# Designing a minibinder against Blc, swap by swap

The target is the outer membrane lipoprotein Blc from Paraburkholderia, possibly a single domain of it. The site consists of loops rich in aromatic residues and arginines, plus neighboring strands.

Target sequence: MELDQYLGRWYELARYDNRFERGCEGVTAEYSRRDDGYIGVKNTCRVGSPDGAARESLGRAKVVPDSGGAKLKVSFWGPFFVGDYWVLDHADDYSWSIVGEPSGRFLWILTRVARPSDSLTETLYKRVAALGYDTSLLRRTAQPG

Starting binder, a helical chain of 76 residues: SVREHNRALLRQLRAELRAARGGRRLSAAKASRIAYDLARRNGVSVEALEQFPEELADIQEEYQRSQYFGNADDNQ

Here is the predicted structure of the unmutated complex.
Amino acid sequence: MELDQYLGRWYELARYDNRFERGCEGVTAEYSRRDDGYIGVKNTCRVGSPDGAARESLGRAKVVPDSGGAKLKVSFWGPFFVGDYWVLDHADDYSWSIVGEPSGRFLWILTRVARPSDSLTETLYKRVAALGYDTSLLRRTAQPG
Amino acid sequence: SVREHNRALLRQLRAELRAARGGRRLSAAKASRIAYDLARRNGVSVEALEQFPEELADIQEEYQRSQYFGNADDNQ
């Protein structure tokens, strides 16, 4: 996994719902290089609808050594890097990504465009199923038009 | 036990973050200083406290929600 190609903005296509995103639509994640060597993380949530009030969470991430660049640890507060971020699968051109973590309770489908085609969406759901995840637990995230 | 003591320190950290916030946003720098200070004065490492991911997730959720609803004058 090439980190420089992974940076930039991602739109959340679907997620396993979780305590940090309950009620969120229009969800985006933006990854950047920081001057201190960490990866900058900016997560945005639109409350209640894709046109809702924006809420931003700023965090930092670091690459787990010897993970082929595919495992990161994320901190959204204090000195605690306890957020596991595992890139389980991604497009060769980095147009989509499937992200999880060790417990299987968190899962995200990310795309570079806000509203990917139905064909791509179906393909990504099939890839999630092939990875061993229950796609009936995926919640589609509404994105702006 | 040492494990129970360290878990109790995270409950104390949560309380100290609430007190420092006082109805206002708490900056990431201030939150970090509070966490480091608590660990230091109790003789524990940050890594030891990282062994309690559910406790830390509770604190994270509370912290992130406070950034949306608190006063902005302590944040950035």

All structures and binding outcomes here are computed, and none comes from an experiment. Swaps are always in the binder. Each mutant is built on and compared with the current lead, initially the starting design.

## 1. E54D + A57Q

On binder helix 4, E54 forms a salt bridge with target R105, and A57 grazes target R19 and F20. The pair is predicted to impair binding severely, leaving no reliable pose. Aspartate may be too short for the bridge, but neither swap is isolated.

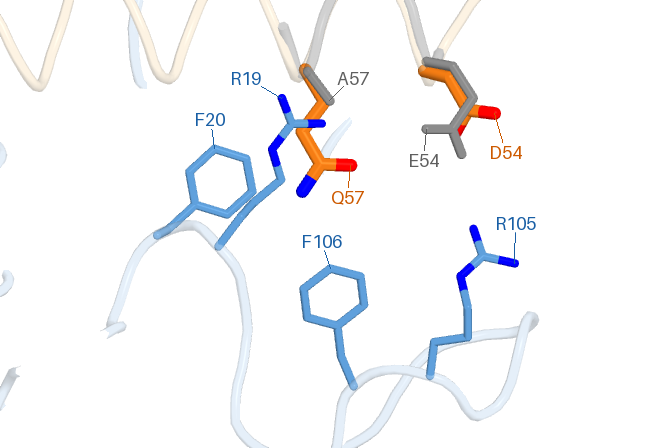
A57Q + E54D overlaid on the earlier pose near R19, F20, R105 and F106, with old side chains gray, new ones orange and target residues blue. Each close-up shows one of several predicted models, with close polar atoms joined by dashes; the discussion ignores those that don't recur across predictions.

## 2. L49I

L49, on helix 3, rests against target F80. Isoleucine is predicted to impair binding sharply, and no dependable pose emerges. It is equally hydrophobic, so branching nearer the backbone probably spoils the fit or the helix.

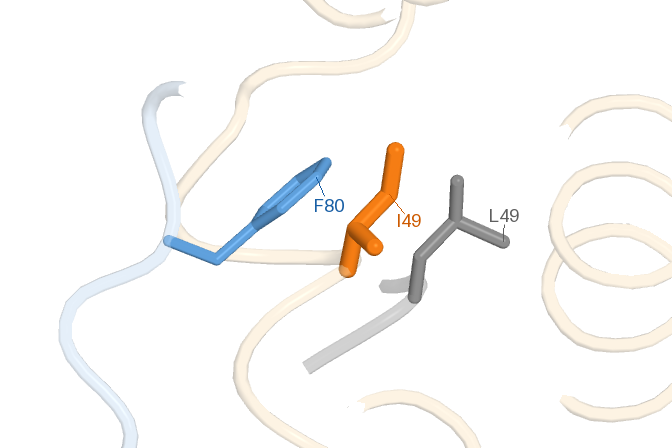
L49I beside target F80.

## 3. E54Q + F69W

E54 pairs with target R105, while F69, later in helix 4, brushes target R55. This mutant is predicted to impair binding. Neither new residue keeps a steady contact, and losing the charge pair may contribute.

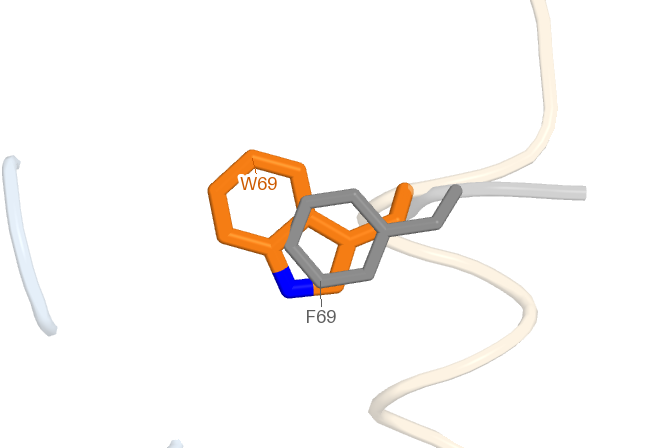
F69W, with the old binder overlaid on the new pose and no target residue close enough to draw.

## 4. A57W

A57 only skims target R19 and F20. Tryptophan is predicted to improve binding, and this mutant becomes the current lead. W57 packs against target F20 and F106 and hydrogen-bonds to the V82 backbone. Filling space beside those rings apparently outweighs binder L56 losing target W77.

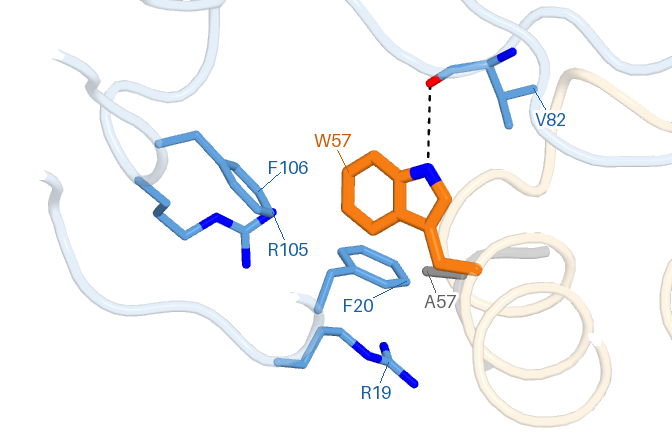
A57W among target R19, F20, V82, R105 and F106.

## 5. E50Q + D58L

E50, on helix 3, touches target F80 and V82 and hydrogen-bonds to the F81 backbone. D58, on helix 4, salt-bridges target R19. Swapping both is predicted to impair binding heavily, with no convincing pose. Two negative charges disappear together, so the cause is unresolved.

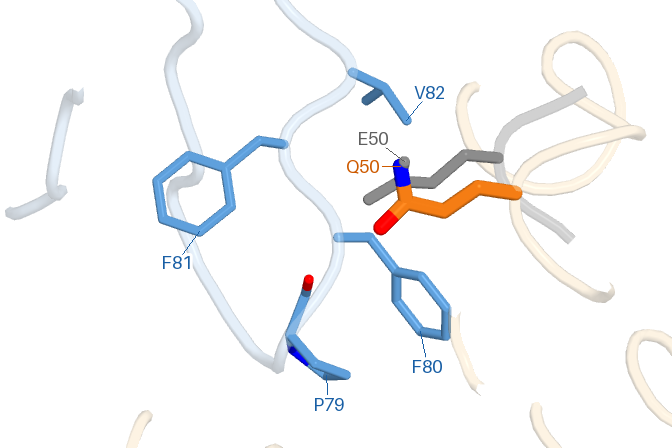
E50Q near target P79, F80, F81 and V82.

## 6. L56V + W57I

L56 sits against target F80 and V82, and W57 against F20 and F106. These swaps are predicted to impair binding greatly, and placement becomes uncertain. Adjacent beta-branched residues may strain helix 4.

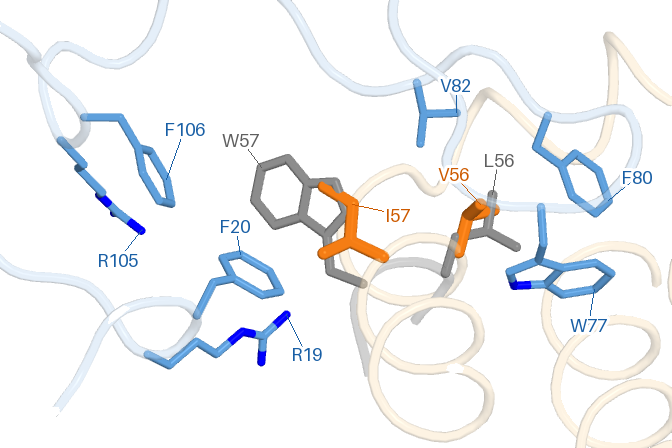
L56V + W57I with target R19, F20, W77, F80, V82, R105 and F106.

## 7. Q60S

Q60 reaches from helix 4 to target F20, F76 and W77. Serine alone is predicted to impair binding drastically. No reliable pose remains, plausibly because it lacks glutamine's reach and amide group.

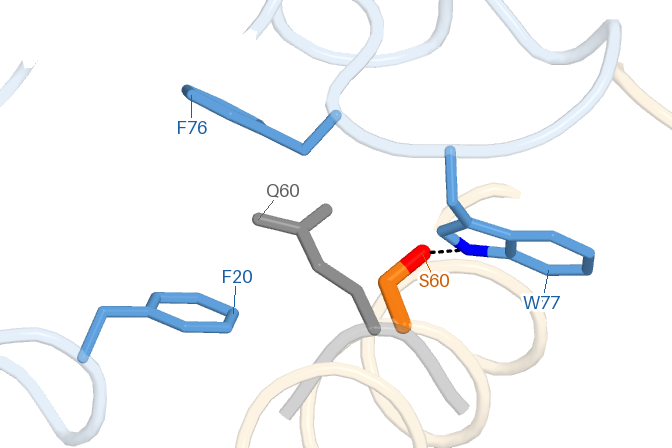
Q60S facing target F20, F76 and W77.

## 8. A35E + I59M

A35, on helix 2, touches target P79 and F80, while I59, on helix 4, touches W77. Together the swaps are predicted to impair binding severely, without a settled pose. Burying a carboxylate against nonpolar residues could be costly, though methionine may share the blame.

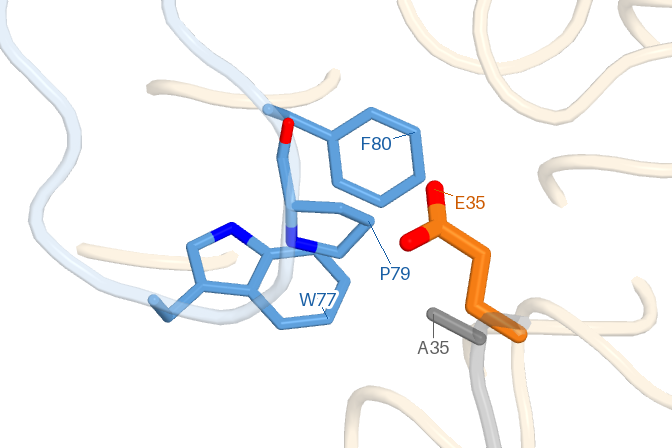
A35E overlaid on the earlier pose near target W77, P79 and F80.

## 9. L17K

L17, on helix 1, leans on target W77. Lysine is predicted to impair binding. It still touches W77, and binder A31 and W57 gain contacts, but E50 loses its hydrogen bond and V82 contact, and E54 its salt bridge. The charge may unsettle the surrounding fit.

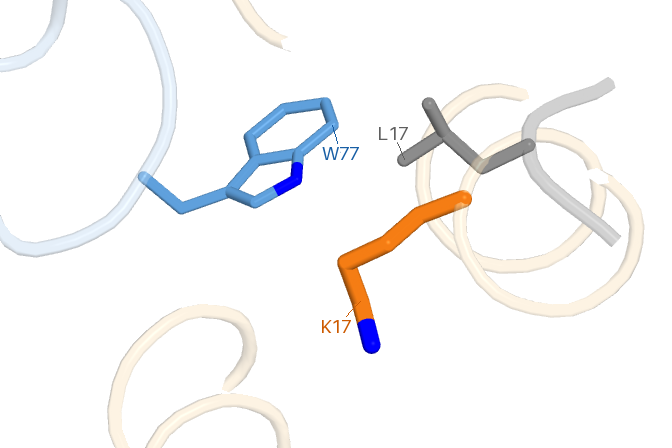
L17K beside target W77.

## 10. D58Q + Q60V

D58 pairs with target R19, and Q60 meets F20, F76 and W77. This combination is predicted to impair binding sharply, yielding no trustworthy pose. That fits a need for glutamine at 60, although D58Q is not tested separately.

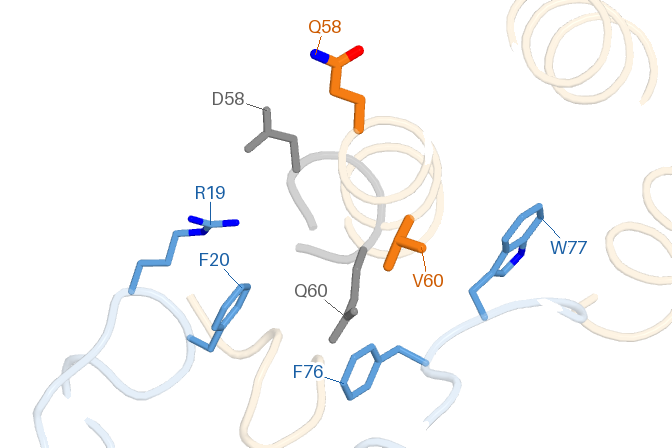
D58Q + Q60V near target R19, F20, F76 and W77.

## 11. L49I + I59V

L49 contacts target F80, and I59 contacts W77. The mutant is predicted to impair binding heavily and has no dependable pose. L49I did this alone, so little is learned about valine.

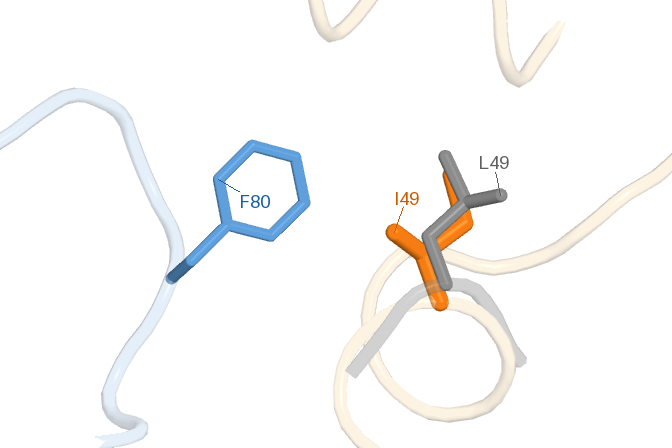
L49I next to target F80.

## 12. E54Q + Q60K

E54 bridges to target R105, while Q60 lies against F20, F76 and W77. Changing both is predicted to impair binding greatly, with no clear placement. Lysine's length may not make up for a charge among aromatics, but the loss of E54 confounds that reading.

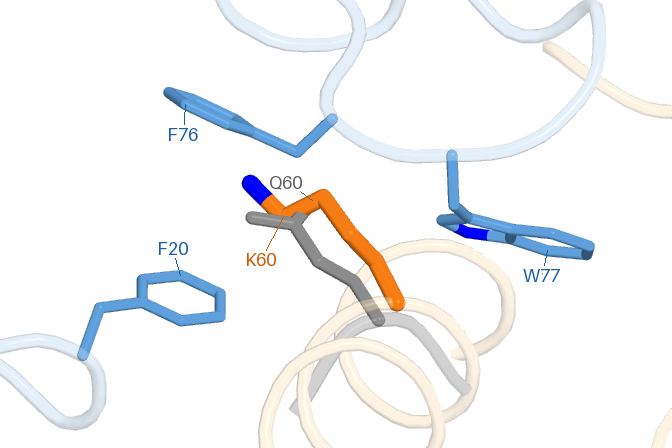
Q60K overlaid on the earlier pose near target F20, F76 and W77.

## 13. E54Y

This time only E54, the partner of target R105, changes. Tyrosine is predicted to impair binding. It finds no steady contact, and binder E61 loses target F20. Glutamate's charge and reach seem useful here.

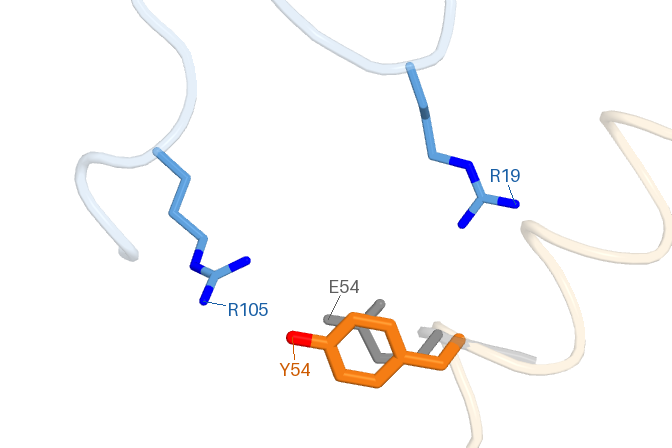
E54Y near target R19 and R105.

## 14. A35L + W57Q

A35 touches target P79 and F80, while W57 meets F20, F106 and the V82 backbone. The pair is predicted to improve binding and becomes the current lead.

The pose shifts. L35 adds target W77 to its contacts, and Q57 only grazes V82 and G83. Binder A28 and A31 now reach W77, and S32 hydrogen-bonds to the target G78 backbone. Binder L13 loses F80, and E50 loses V82 and its hydrogen bond. A closer fit of helix 2 may explain the gain, though neither swap earns sole credit.

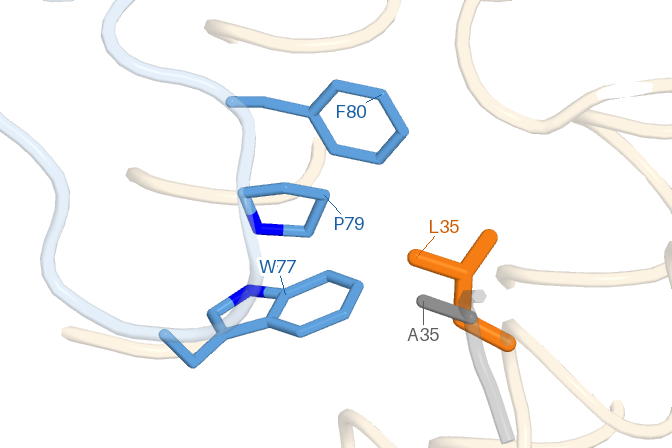
A35L against target W77, P79 and F80.

## 15. D58G + I59L

D58 salt-bridges target R19, and I59 packs against W77. These swaps are predicted to improve binding, and both carry forward into the current lead. Each new residue makes only slight contact with its old partner. Binder Y68 gains a backbone hydrogen bond with target R55, while L13 loses target W77 and E61 loses a bridge to R105. The contacts do not readily explain the gain.

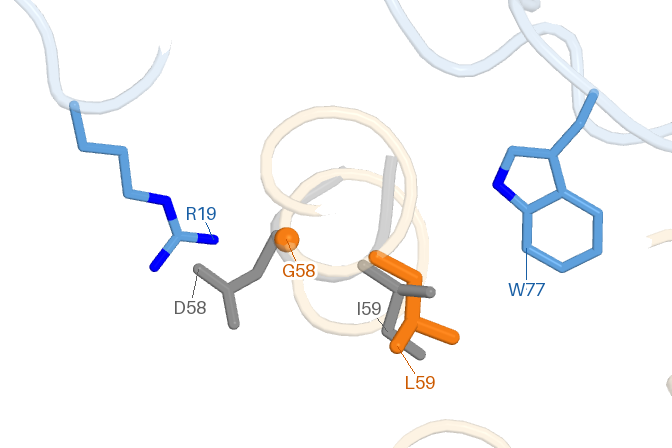
D58G + I59L near target R19 and W77.

## 16. Y68F

Y68, late in helix 4, nestles among target F20, C24, N43, C45, R55, E56 and S57. Phenylalanine is predicted to leave binding about unchanged, so the current lead stays. F68 keeps that packing and adds target T44 but lacks the R55 hydrogen bond. The ring appears to matter more than the hydroxyl.

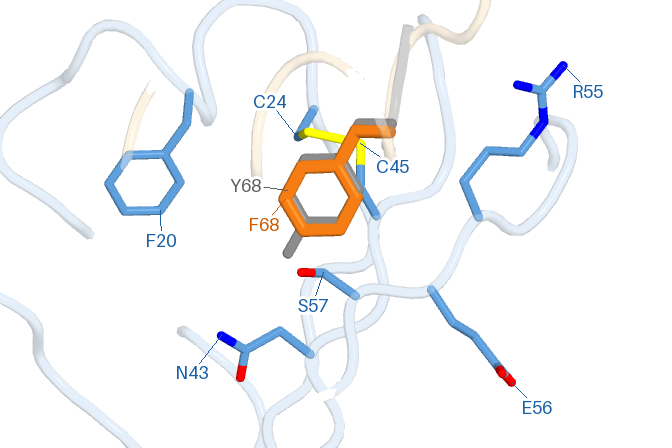
Y68F among target F20, C24, N43, C45, R55, E56 and S57.

## 17. V46F + E61L

V46, on helix 3, touches target P79 and F80. E61, on helix 4, touches R19 and F20 and salt-bridges R19. The mutant is predicted to impair binding.

F46 keeps the same partners, while L61 meets target F20 and F106 and gives up R19. Binder Q60 gains hydrogen bonds, but A28, Q57 and Q64 each lose an interaction. The missing bridge or crowding at 46 could be responsible.

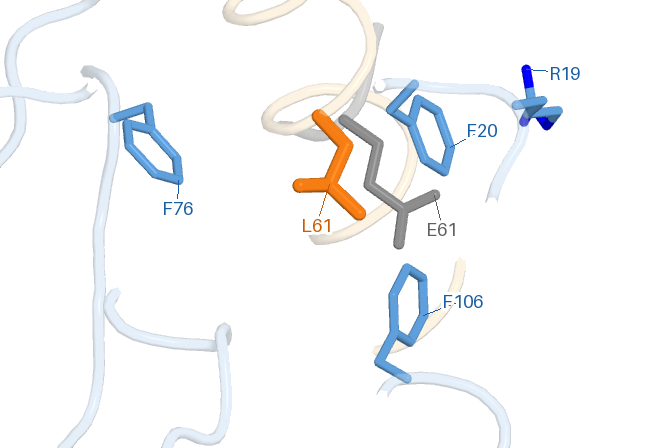
E61L near target R19, F20, F76 and F106.

## 18. A31K + Y63L

A31, on helix 2, touches target W77, and Y63, on helix 4, touches F76 and W77. Replacing both is predicted to impair binding drastically, and no credible pose remains. Lysine may crowd W77, or leucine may cover it less well than a ring.

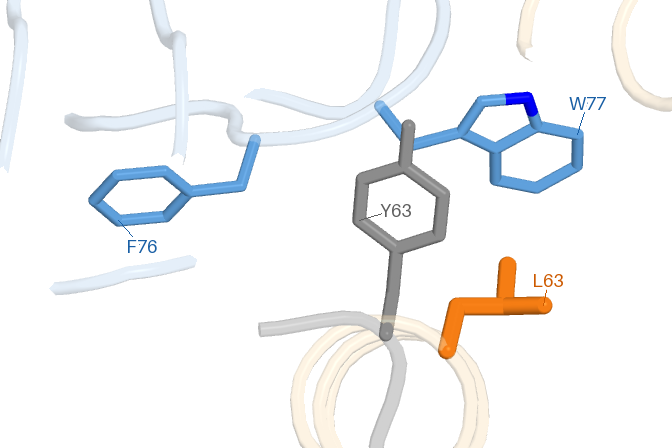
Y63L beside target F76 and W77.

## 19. R25F + Y68V

R25, in a binder loop, has no steady target contact, while Y68 fills the pocket around target C24 and C45. The pair is predicted to impair binding severely, leaving the pose uncertain. Valine probably underfills that pocket, though R25F could also contribute.

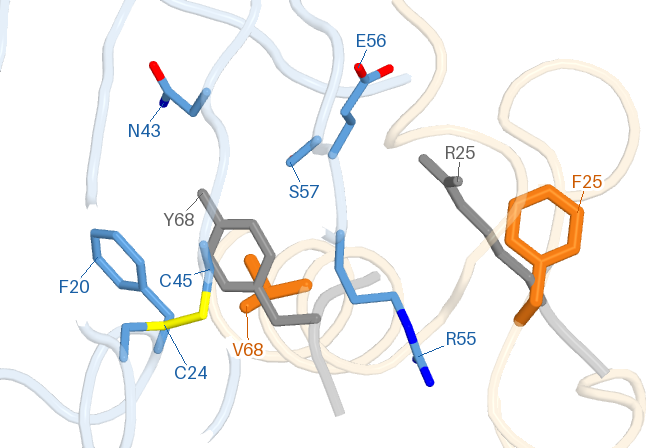
R25F + Y68V overlaid on the earlier pose, with target F20, C24, N43, C45, R55, E56 and S57.

## What this target wants

The best design is mutant 15, which differs from the start by A35L + A57Q + D58G + I59L. It is predicted to improve binding greatly over the start, with a confidently modelled interface.

Final sequence: SVREHNRALLRQLRAELRAARGGRRLSAAKASRILYDLARRNGVSVEALEQFPEELQGLQEEYQRSQYFGNADDNQ

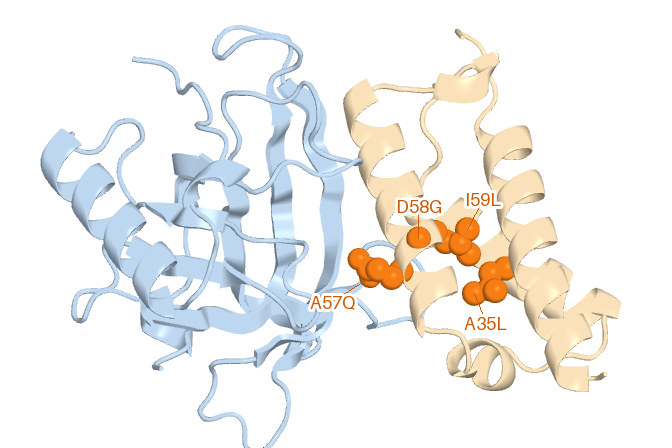
The final complex, with the target pale blue, the binder pale orange and side chains differing from the start as orange spheres.

The predictions favor nonpolar cover for the target's W77, P79 and F80 loop, supplied by binder L17, A28, A31, L35, V46, L49, L56 and Y63. Shape counts, as leucine's advantage over isoleucine at 49 suggests.

Along helix 4, they favor glutamine at 60, which finally hydrogen-bonds to the backbone of target F76 and W77, and an aromatic ring at 68. Binder Q64, R65 and F69 extend the interface over target F20 and its loop. Glutamate is favored at 61, opposite target R19, on evidence from a paired swap, and was favored at 54 in the earlier pose. The bridge from 58 is dispensable in the final design. Position 57 depends on context: tryptophan helps alone, yet glutamine serves alongside L35.

The predictions argue against shortening Q60, adding charge against the nonpolar loop, and putting beta-branched residues in place of interface leucines, though several of these warnings rest on double swaps.